# Antibody mutations against a DUF1330 domain-containing protein

An arginine on a β-strand marks this site on a DUF1330 domain-containing protein. A second arginine lies nearby, and helices form much of the remaining surface. The binder is an antibody Fv. All structures and binding effects below are model predictions, and experiments might show otherwise.

Target: MPAYVIGQVEVTDPETFAKYGAQVPATIEQYGGRYLVRGGATEAIEGDWAPPRVVVLEFPTMEQLKKWYYSEEYKPLIALRQQSAKTQLSFVEGYIPS

Starting design: VH: EVQLVESGAEVVKPGASVKMSCKASGYTFTFHDMHWIKQTPGQGLEWIGAIEPVDDIKSYTQKFKVKATLTSDKSSSTAYMQLSSLTSEDSAVYFCARDGDSGASNLAYWGQGTSVTVSS VL: DIVMTQSPASLTVSLGQRATISCRASKSDPILFLNNLHWYQQRPGQPPKLLIYLASKLASGVPARFNGSGSGTDFTLNIHPVEEEDAATYYCQHLYLDTLTFGSGTKLEIK

In silico complex, binder last:
């Protein structure tokens, strides 16, 4: 079952965030993940939810997603992201329709 | 097909500025960083900087922080680089290049280069 | 900050033989298990073309005779067997934080 990271990102320190943004894609690829959404345009349709930057990552399994998130490669990048952006992230189990 | 089409050759005088363009097609412009690279005749490649169009996030090497200004226009899918206070040392070919399909820092797609000649 | 030392500066190899090009970074990637090093080929009058990314991954459409290896600060590009079309200048490129740095280049000639 694929698994997803769904995140909202508000960049507060662009110079520090650039270091995060340059390094994180290689860690995602290392663990078999890929971007499905990388700051694409958003439009609030119902309610007032219109986050400034949305990311969606897909991993082959929840196990692989968690291996990436808690990895020695990604852990130091968490500090850079939290220092440079206000973020909310959730891990979401995927669904494969037959 | 990803394509990067750069503006034409420039011949300019010392002390002037030049602004070159890199028009992107074949992908969603905001999903990838645009990089700029200098190549002097017979010499190696030198990274100038990059721009991330979604949040206008810019990175420069120390050498180019004053010399170069990176901008982009999302509506036309075009990245720009302006070089200021030109000297003969700025005579080079300037490439734009896009990062890899996964967003890693490998430069997977390149423009054909813009030649800049600074001549008195 | 990062110095990329590439050797040799030029190399002449017989058709069908092996070419070996080295690249050394003055600092390792700050993420110890990740090799942000890439290899490019540039033929005269053309833009560079990506060959190898993340030290060892083959770029799309690149022949299997190109092989990248190494980790930490020491990296190698191997070309075997060398073909006439491989005459070009080869560059390594490293990412450190948000900064890209290229090696000085290796000119490969075929004899």
């Amino acid at each position: 079952m694929p698994a997803y990271v769904i995140g909202q990102v508000e960049v507060t320190d662009p110079e520090t965030f650039a270091k995060y943004g340059a390094q994180v894609p290689a860690t995602i690829e290392q663990y078999g993940g890929r971007y499905l959404v990388r700051g694409g345009a958003t439009e609030a349709i119902e309610g007032d939810w219109a986050p400034p930057r949305v990311v969606v990552l897909e991993f082959p399994t929840m196990e692989q997603l968690k291996k990436w998130y808690y990895s020695e490669e990604y852990k130091p990048l968490i500090a850079l992201r939290q220092q440079s952006a206000k973020t909310q992230l959730s891990f979401v189990e995927g669904y494969i329709p037959s | 097909e990803v394509q990067l089409v750069e503006s034409g050759a420039e011949v300019v005088k010392p002390g002037a500025s030049v602004k070159m363009s890199c028009k992107a097609s074949g992908y969603t412009f905001t999903f990838h960083d645009m990089h700029w690279i200098k190549q002097t005749p017979g010499q190696g490649l030198e990274w100038i900087g990059a721009i991330e169009p979604v949040d206008d996030i810019k990175s420069y090497t120390q050498k180019f922080k004053v010399k170069a200004t990176l901008t982009s226009d999302k509506s036309s899918s075009t990245a720009y680089m302006q070089l200021s206070s030109l000297t003969s040392e700025d005579s080079a070919v300037y490439f734009c290049a896009r990062d890899g399909d996964s967003g890693a820092s490998n430069l997977a797609y390149w423009g054909q280069g813009t030649s800049v000649t600074v001549s008195s | 900050d990062i110095v990329m030392t590439q050797s040799p500066a030029s190399l002449t190899v017989s058709l069908g033989q092996r070419a070996t090009i080295s690249c050394r970074a003055s600092k390792s990637d700050p993420i110890l298990f990740l090799n942000n090093l890439h290899w490019y080929q540039q033929r005269p009058g053309q833009p560079p073309k990506l060959l190898i990314y993340l030290a060892s991954k083959l770029a799309s459409g690149v022949p299997a005779r190109f092989n990248g290896s190494g980790s930490g600060t020491d990296f190698t590009l191997n070309i075997h067997p060398v073909e006439e079309e491989d005459a070009a200048t080869y560059y390594c490129q490293h990412l450190y934080l948000d900064t890209l740095t290229f090696g000085s280049g290796t000119k490969l000639e075929i004899k």

Antibody residues are marked HC (heavy chain) or LC (light chain) and numbered sequentially along each chain. Unmarked residues are the target's. Each candidate is built from and compared with the working design, the best so far, beginning with the starting design.

## 1. HC Ile57 and LC Phe33

Methionine in place of HC Ile57, with tyrosine in place of LC Phe33, is predicted to bind far worse. In the working design, the CDR-H2 isoleucine fits against Val11, Pro14, Phe17 and Ala18, while the CDR-L1 phenylalanine rests on Glu72 and Glu73. Methionine is more flexible and tyrosine adds a hydroxyl, but the candidate has no reliable pose to show which matters.

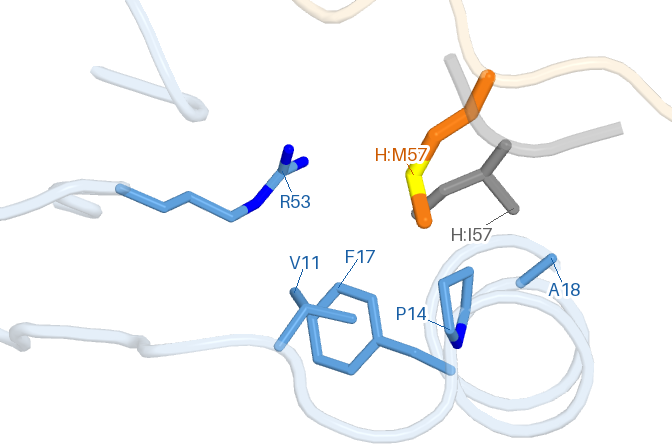
Methionine in place of HC Ile57 near Val11, Pro14, Phe17 and Ala18, with the old side chain gray, the new one orange and target residues blue. In every panel, a dashed line is a polar contact in that particular model; some don't hold up in repeat predictions, and the text doesn't count them.

## 2. HC Asp55, HC Gly103 and LC Leu34

Asparagine in place of HC Asp55, isoleucine in place of HC Gly103 and tryptophan in place of LC Leu34 are expected to reduce affinity sharply. The binding geometry becomes uncertain. Asparagine lacks the charge for the aspartate's salt bridge to Arg53, and tryptophan may crowd the leucine's place against Ala26, Thr27 and Glu73.

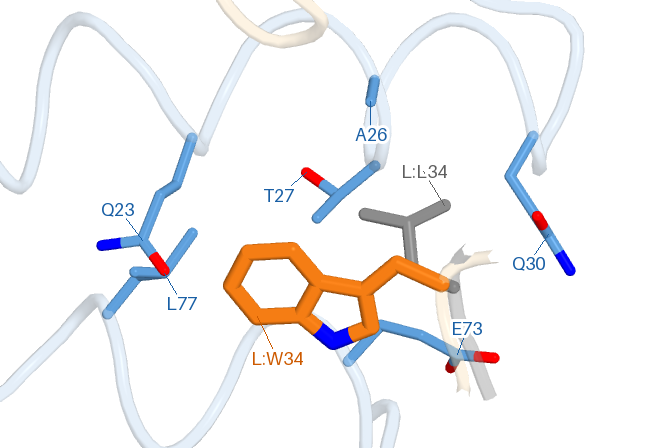
Tryptophan in place of LC Leu34, laid onto the earlier pose beside Ala26, Thr27 and Glu73.

## 3. HC Gly103 and LC Leu34

With alanine in place of HC Gly103 and lysine in place of LC Leu34, the candidate is far inferior by the score. No dependable pose emerges, although lysine could in principle pair with Glu73. The CDR-H3 glycine only grazes Pro25 and Arg38, so any role it has may lie in loop shape.

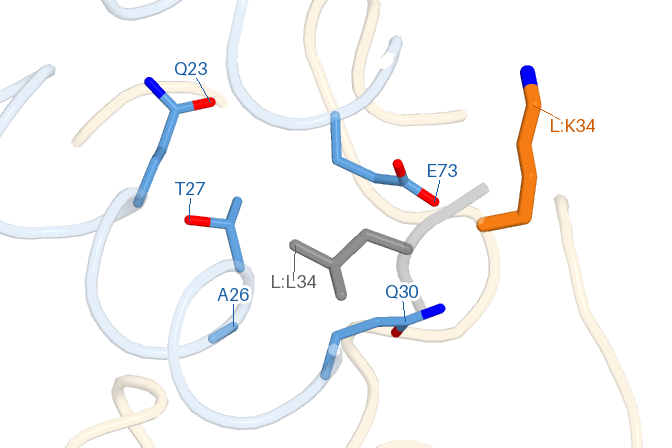
Lysine in place of LC Leu34, overlaid on the earlier pose near Thr27, Gln30 and Glu73.

## 4. HC Phe31, HC Glu52 and LC Leu54

Valine in place of HC Phe31, phenylalanine in place of HC Glu52 and glycine in place of LC Leu54 are predicted to destabilize the complex greatly. The original residues pack on Gly40, form a salt bridge with Arg53 and lie against Glu29, respectively. Removing a charge and shrinking two side chains plausibly costs too much, though the new arrangement is unresolved.

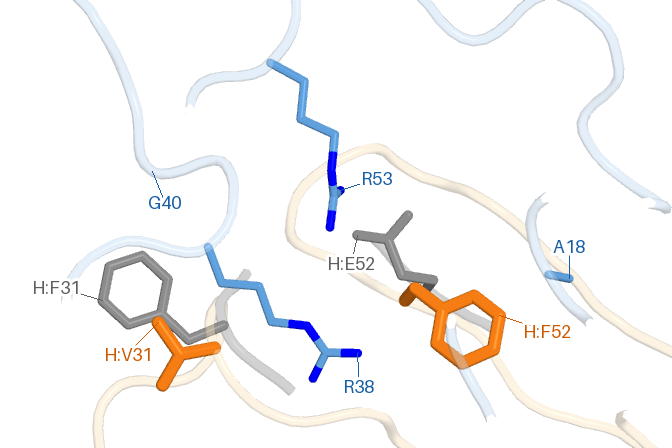
Valine in place of HC Phe31 and phenylalanine in place of HC Glu52, with Arg38, Gly40 and Arg53.

## 5. HC Phe31 and HC Gly103

Leucine in place of both HC Phe31 and HC Gly103 is predicted to bind much worse, and the model cannot place the antibody with confidence. The CDR-H1 phenylalanine has a backbone hydrogen bond to Arg38, which leucine could in principle keep. Every candidate replacing HC Gly103 has fared badly, but always alongside other mutations.

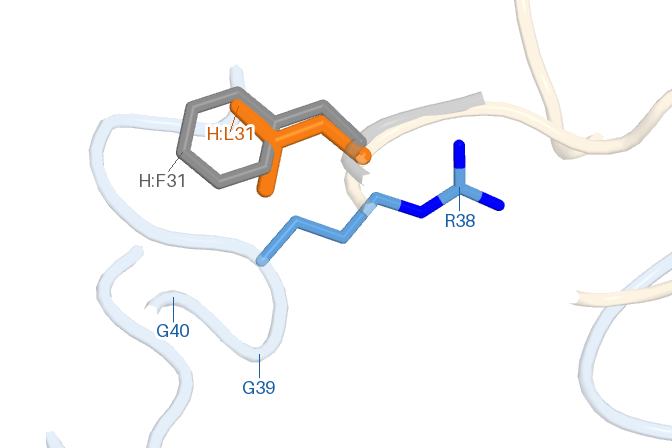
Leucine in place of HC Phe31, laid onto the earlier pose by Arg38, Gly39 and Gly40.

## 6. HC Ile57 and LC Tyr53

Leucine in place of HC Ile57 and proline in place of LC Tyr53 are expected to reduce affinity greatly. Proline cannot supply the framework tyrosine's hydrogen bond to Glu29 and may distort the backbone. Leucine branches differently from isoleucine and might fit less well near Phe17. Without a trustworthy pose, both explanations remain tentative.

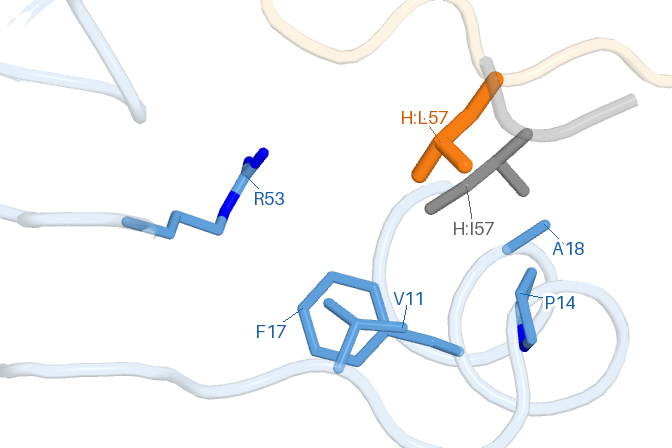
Leucine in place of HC Ile57, with Val11, Pro14, Phe17 and Ala18.

## 7. HC Asp55, HC Ile57 and LC Leu54

The candidate with tyrosine in place of HC Asp55, methionine in place of HC Ile57 and threonine in place of LC Leu54 is far inferior by the score. Its pose is uncertain, and the working design is still the starting one. Like asparagine, tyrosine removes a charge facing Arg53, a possible common cause, but contacts at Phe17 and Glu29 are also at stake.

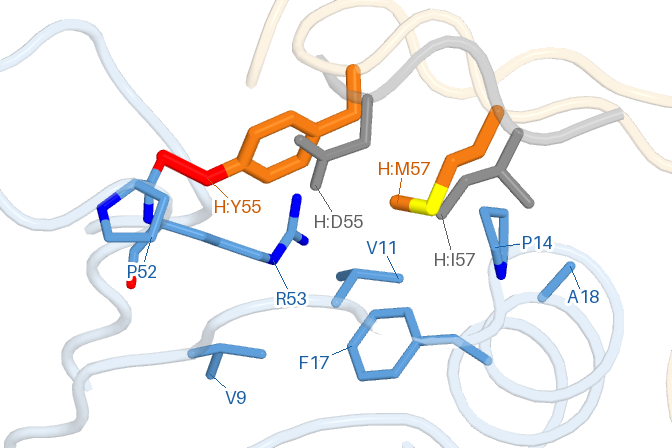
Tyrosine in place of HC Asp55 and methionine in place of HC Ile57, near Val11, Phe17 and Arg53.

## 8. HC Ala104 and LC Leu32

Serine in place of HC Ala104, with glycine in place of LC Leu32, is predicted to bind better and becomes the working design. The CDR-H3 alanine brushes Pro25, and serine brushes Glu29 as well. Neither residue at LC position 32 touches the target consistently. These contacts do little to explain the gain.

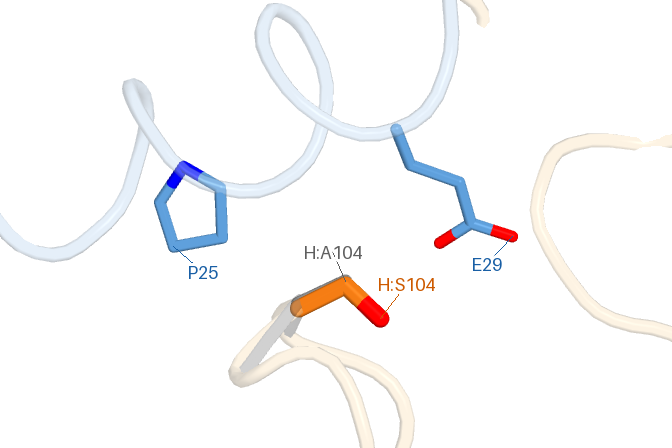
Serine in place of HC Ala104, beside Pro25 and Glu29.

## 9. HC Phe31, HC Glu52 and LC Asn36

Methionine in place of HC Phe31, aspartate in place of HC Glu52 and phenylalanine in place of LC Asn36 are expected to enhance affinity. All three enter the working design.

Where the HC phenylalanine lies on Arg38 and Gly40, flexible methionine runs along Tyr35, Val37 and Arg38, keeping the backbone hydrogen bond. The shorter aspartate forms salt bridges with both Arg38 and Arg53, whereas glutamate pairs only with Arg53. In CDR-L1, the new ring packs on Gln23 and Ala26, where asparagine just skims Ala26.

Arg38 also gains a backbone hydrogen bond with HC Thr30 and a salt bridge with HC Asp33, while losing its bridge with HC Asp99. HC Ser102 settles against Glu29, and LC Leu95 leaves Gln23. The fuller network around Arg38 probably helps, but no single mutation can take the credit.

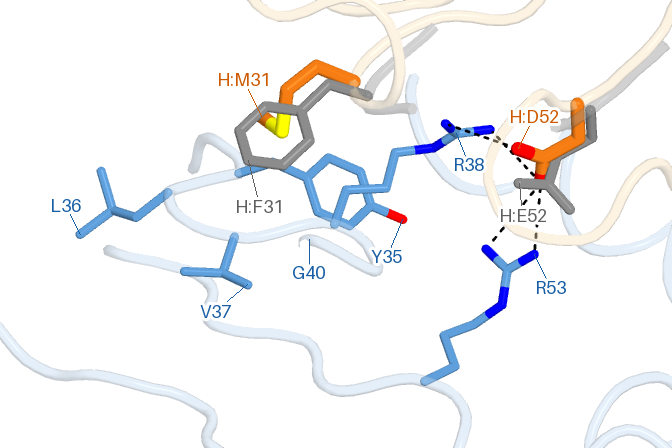
Methionine in place of HC Phe31 and aspartate in place of HC Glu52, with Tyr35, Val37, Arg38 and Arg53.

## 10. HC His32, HC Val54 and HC Ser104

Proline in place of HC His32, glycine in place of HC Val54 and isoleucine in place of HC Ser104 are predicted to destabilize the complex severely. Proline loses the histidine's light touch on Arg38, and glycine gives up most of the valine's packing on Gly39 and Arg53. Arg38 loses its bonds to HC Thr30 and HC Asp52, and LC Phe36 leaves Gln23. These losses apparently outweigh new packing by isoleucine on Pro25 and Ala26, and by HC Met31 on Leu36.

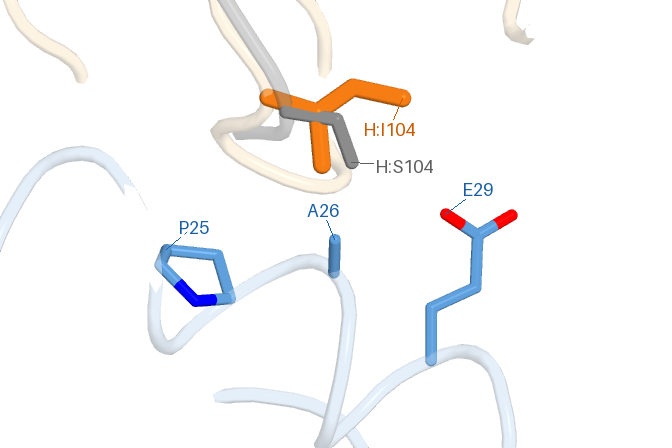
Isoleucine in place of HC Ser104, with Pro25, Ala26 and Glu29.

## 11. HC Ser105, LC Pro30 and LC Leu97

Threonine in place of HC Ser105, leucine in place of LC Pro30 and phenylalanine in place of LC Leu97 leave predicted affinity about level, and none is kept. Threonine firms up a faint contact with Ala22, while the new leucine loses the proline's faint contact with Gln23. Phenylalanine packs on Lys19 as its predecessor does, suggesting that this CDR-L3 position tolerates different nonpolar shapes.

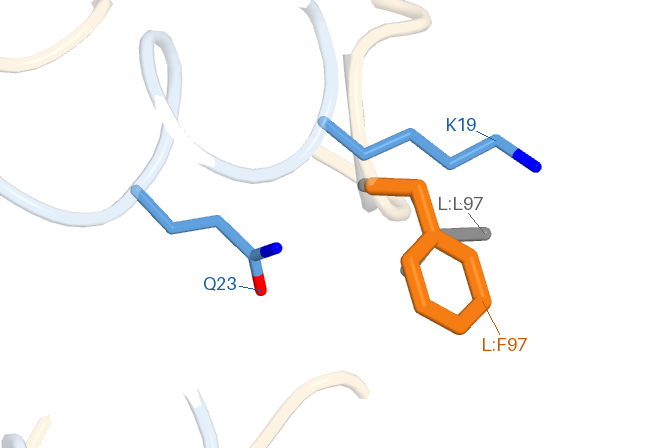
Phenylalanine in place of LC Leu97, near Lys19 and Gln23.

## 12. HC Met31, HC Asp52 and LC Phe36

Phenylalanine in place of HC Met31, glutamate in place of HC Asp52 and serine in place of LC Phe36 are predicted to bind far worse. The restored HC phenylalanine trades Tyr35 for Gly40, glutamate bridges only to Arg53, and serine loses the packing on Gln23 and Ala26. Arg38 regains HC Asp99 but loses HC Thr30 and HC Asp33. Added packing by LC Tyr53 on Glu29 and LC Leu95 on Gln23 does not compensate. This near reversal supports the mutations of candidate 9 as a set.

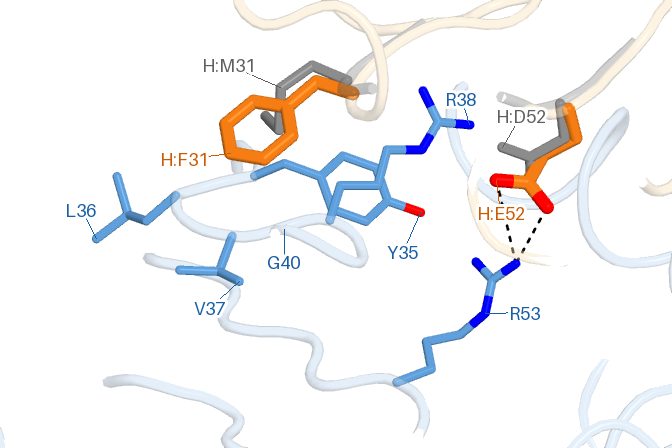
Phenylalanine in place of HC Met31 and glutamate in place of HC Asp52, with Tyr35, Arg38, Gly40 and Arg53.

## 13. HC Ile57 and LC Leu97

With valine in place of HC Ile57 and methionine in place of LC Leu97, the candidate is inferior by the score. Valine, one carbon shorter, keeps Pro14 and Ala18 but no longer reaches Val11 or Phe17. Methionine preserves the contact with Lys19, so the underfilled hydrophobic patch is the likelier cause.

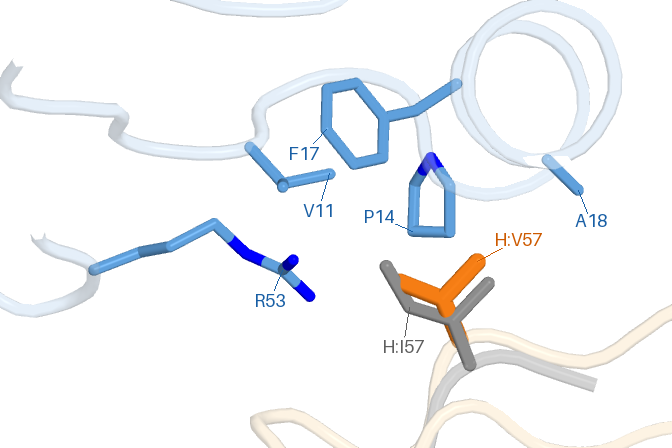
Valine in place of HC Ile57, facing Val11, Pro14, Phe17 and Ala18.

## 14. HC Ile57, LC Phe33 and LC Leu95

Phenylalanine in place of HC Ile57, histidine in place of LC Phe33 and tryptophan in place of LC Leu95 are expected to reduce affinity substantially. The new HC ring lies on Pro14, Glu15 and Ala18, missing Val11 and Phe17, which suggests that shape matters more than size. Histidine keeps Glu72 and Glu73, tryptophan keeps Ala22, and LC Tyr53 adds packing on Glu29. However, LC Leu97 loses Lys19 and LC Asp98 loses Ala18, perhaps displaced by the added bulk.

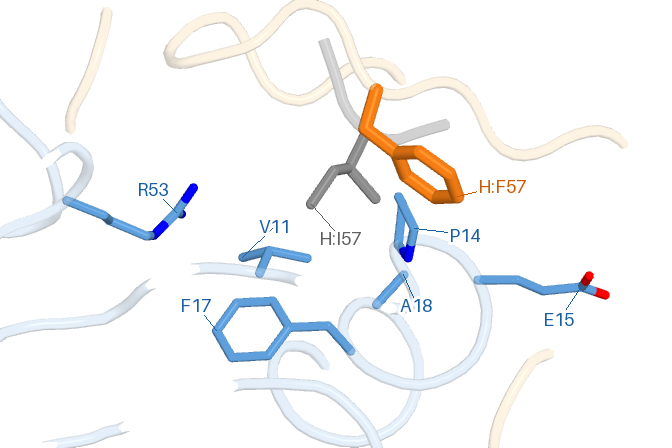
Phenylalanine in place of HC Ile57, with Val11, Pro14, Glu15, Phe17 and Ala18.

## 15. HC Met31, HC Val54 and LC Leu97

Tyrosine in place of both HC Met31 and LC Leu97, with glutamine in place of HC Val54, is predicted to destabilize the complex greatly. Glutamine gains a hydrogen bond to the Gly39 backbone but stops packing on Arg53, and the LC tyrosine reaches Leu80 as well as Lys19. The HC tyrosine merely grazes Val37, Arg38 and Gly40. Arg38 loses its bonds to HC positions 30, 31, 33 and 52, probably the main cost.

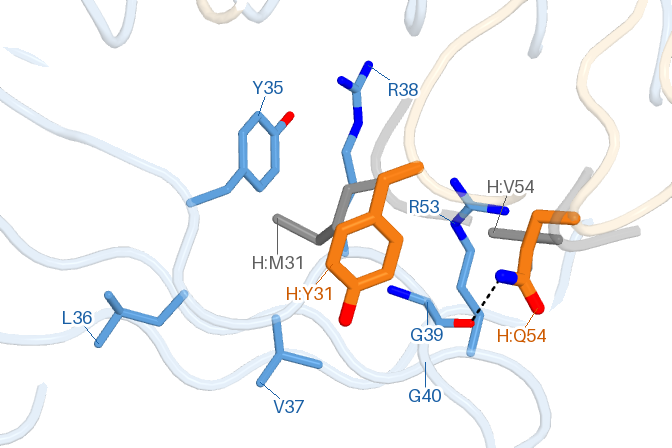
Tyrosine in place of HC Met31 and glutamine in place of HC Val54, near Val37, Arg38, Gly39 and Arg53.

## 16. HC Ser104 and LC Leu95

Arginine in place of HC Ser104 and asparagine in place of LC Leu95 are predicted to bind much worse. No reliable pose is found. The serine sits lightly against Pro25, Ala26 and Glu29, where arginine may be too large or repelled by Arg38. Asparagine also puts a polar group where leucine covers Ala22.

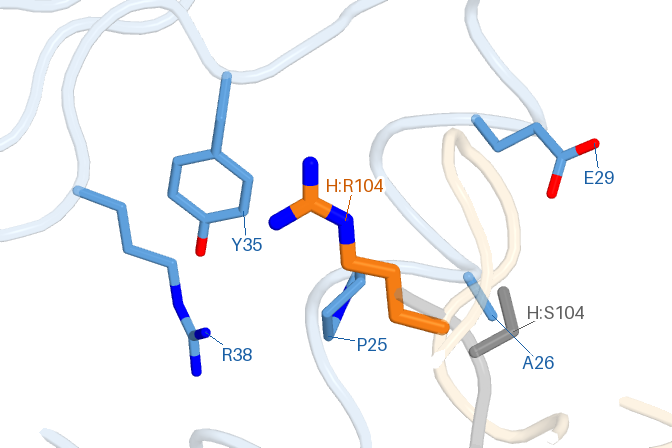
Arginine in place of HC Ser104, with Pro25, Ala26, Glu29 and Arg38.

## 17. HC Ser102 and LC Asp98

Arginine in place of HC Ser102, with tryptophan in place of LC Asp98, is far inferior by the score. The serine hydrogen-bonds to Glu29, and the aspartate packs on Ala18 and Lys19. Arginine might seem a natural partner for Glu29, but both replacements add considerable bulk at existing contacts. The pose is too uncertain to confirm crowding.

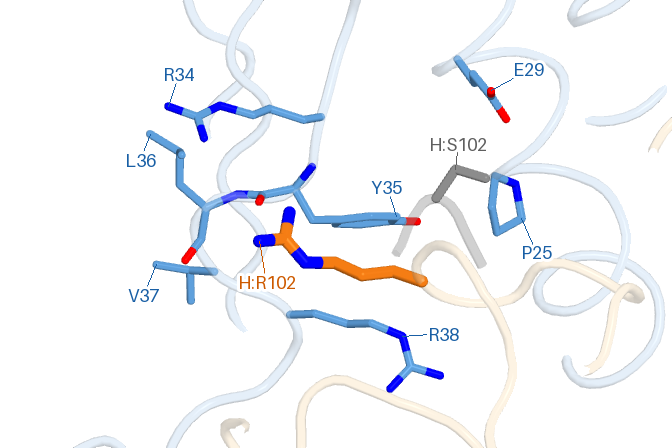
Arginine in place of HC Ser102, laid onto the earlier pose near Glu29, Tyr35 and Arg38.

## What the target wants from a binder

The best design is candidate 9, which has a confidently modelled interface and is predicted to bind far better than the start. Its new residues are HC Met31, HC Asp52, HC Ser104, LC Gly32 and LC Phe36.

Final design: VH: EVQLVESGAEVVKPGASVKMSCKASGYTFTMHDMHWIKQTPGQGLEWIGAIDPVDDIKSYTQKFKVKATLTSDKSSSTAYMQLSSLTSEDSAVYFCARDGDSGSSNLAYWGQGTSVTVSS VL: DIVMTQSPASLTVSLGQRATISCRASKSDPIGFLNFLHWYQQRPGQPPKLLIYLASKLASGVPARFNGSGSGTDFTLNIHPVEEEDAATYYCQHLYLDTLTFGSGTKLEIK

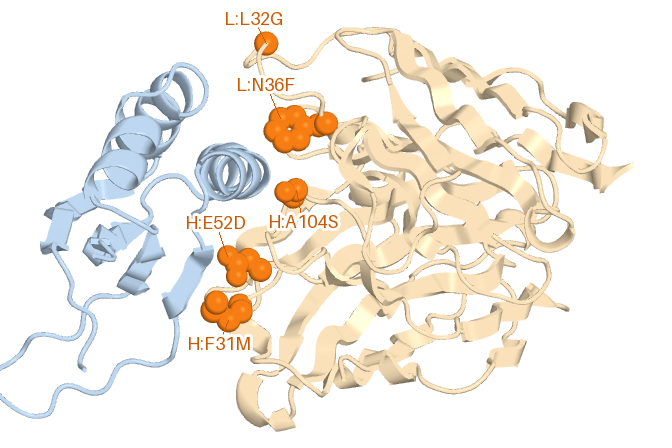
The final complex, with the target pale blue, the binder pale orange and side chains that differ from the start as orange spheres.

The predictions favor short acidic side chains around the two arginines. HC Asp33 pairs with Arg38, HC Asp55 with Arg53, and HC Asp52 with both. Backbone hydrogen bonds from HC Thr30 and HC Met31 complete the hold on Arg38.

For packing, they favor flexible methionine at HC position 31, valine at HC position 54, and isoleucine at HC position 57 to reach Val11 and Phe17. LC Phe36 covers Gln23 and Ala26, while LC Ile31, LC Phe33 and LC Leu34 meet the surface around Glu73. Glu29 takes polar partners: hydrogen bonds from HC Ser102 and LC Tyr53, and a salt bridge from LC Lys57. LC position 97 appears more forgiving.

The predictions argue against removing the acids facing Arg53, disturbing the Arg38 network, replacing HC Ile57, or enlarging HC residues 102 to 104. Every candidate combines mutations, so each single-position preference remains an inference.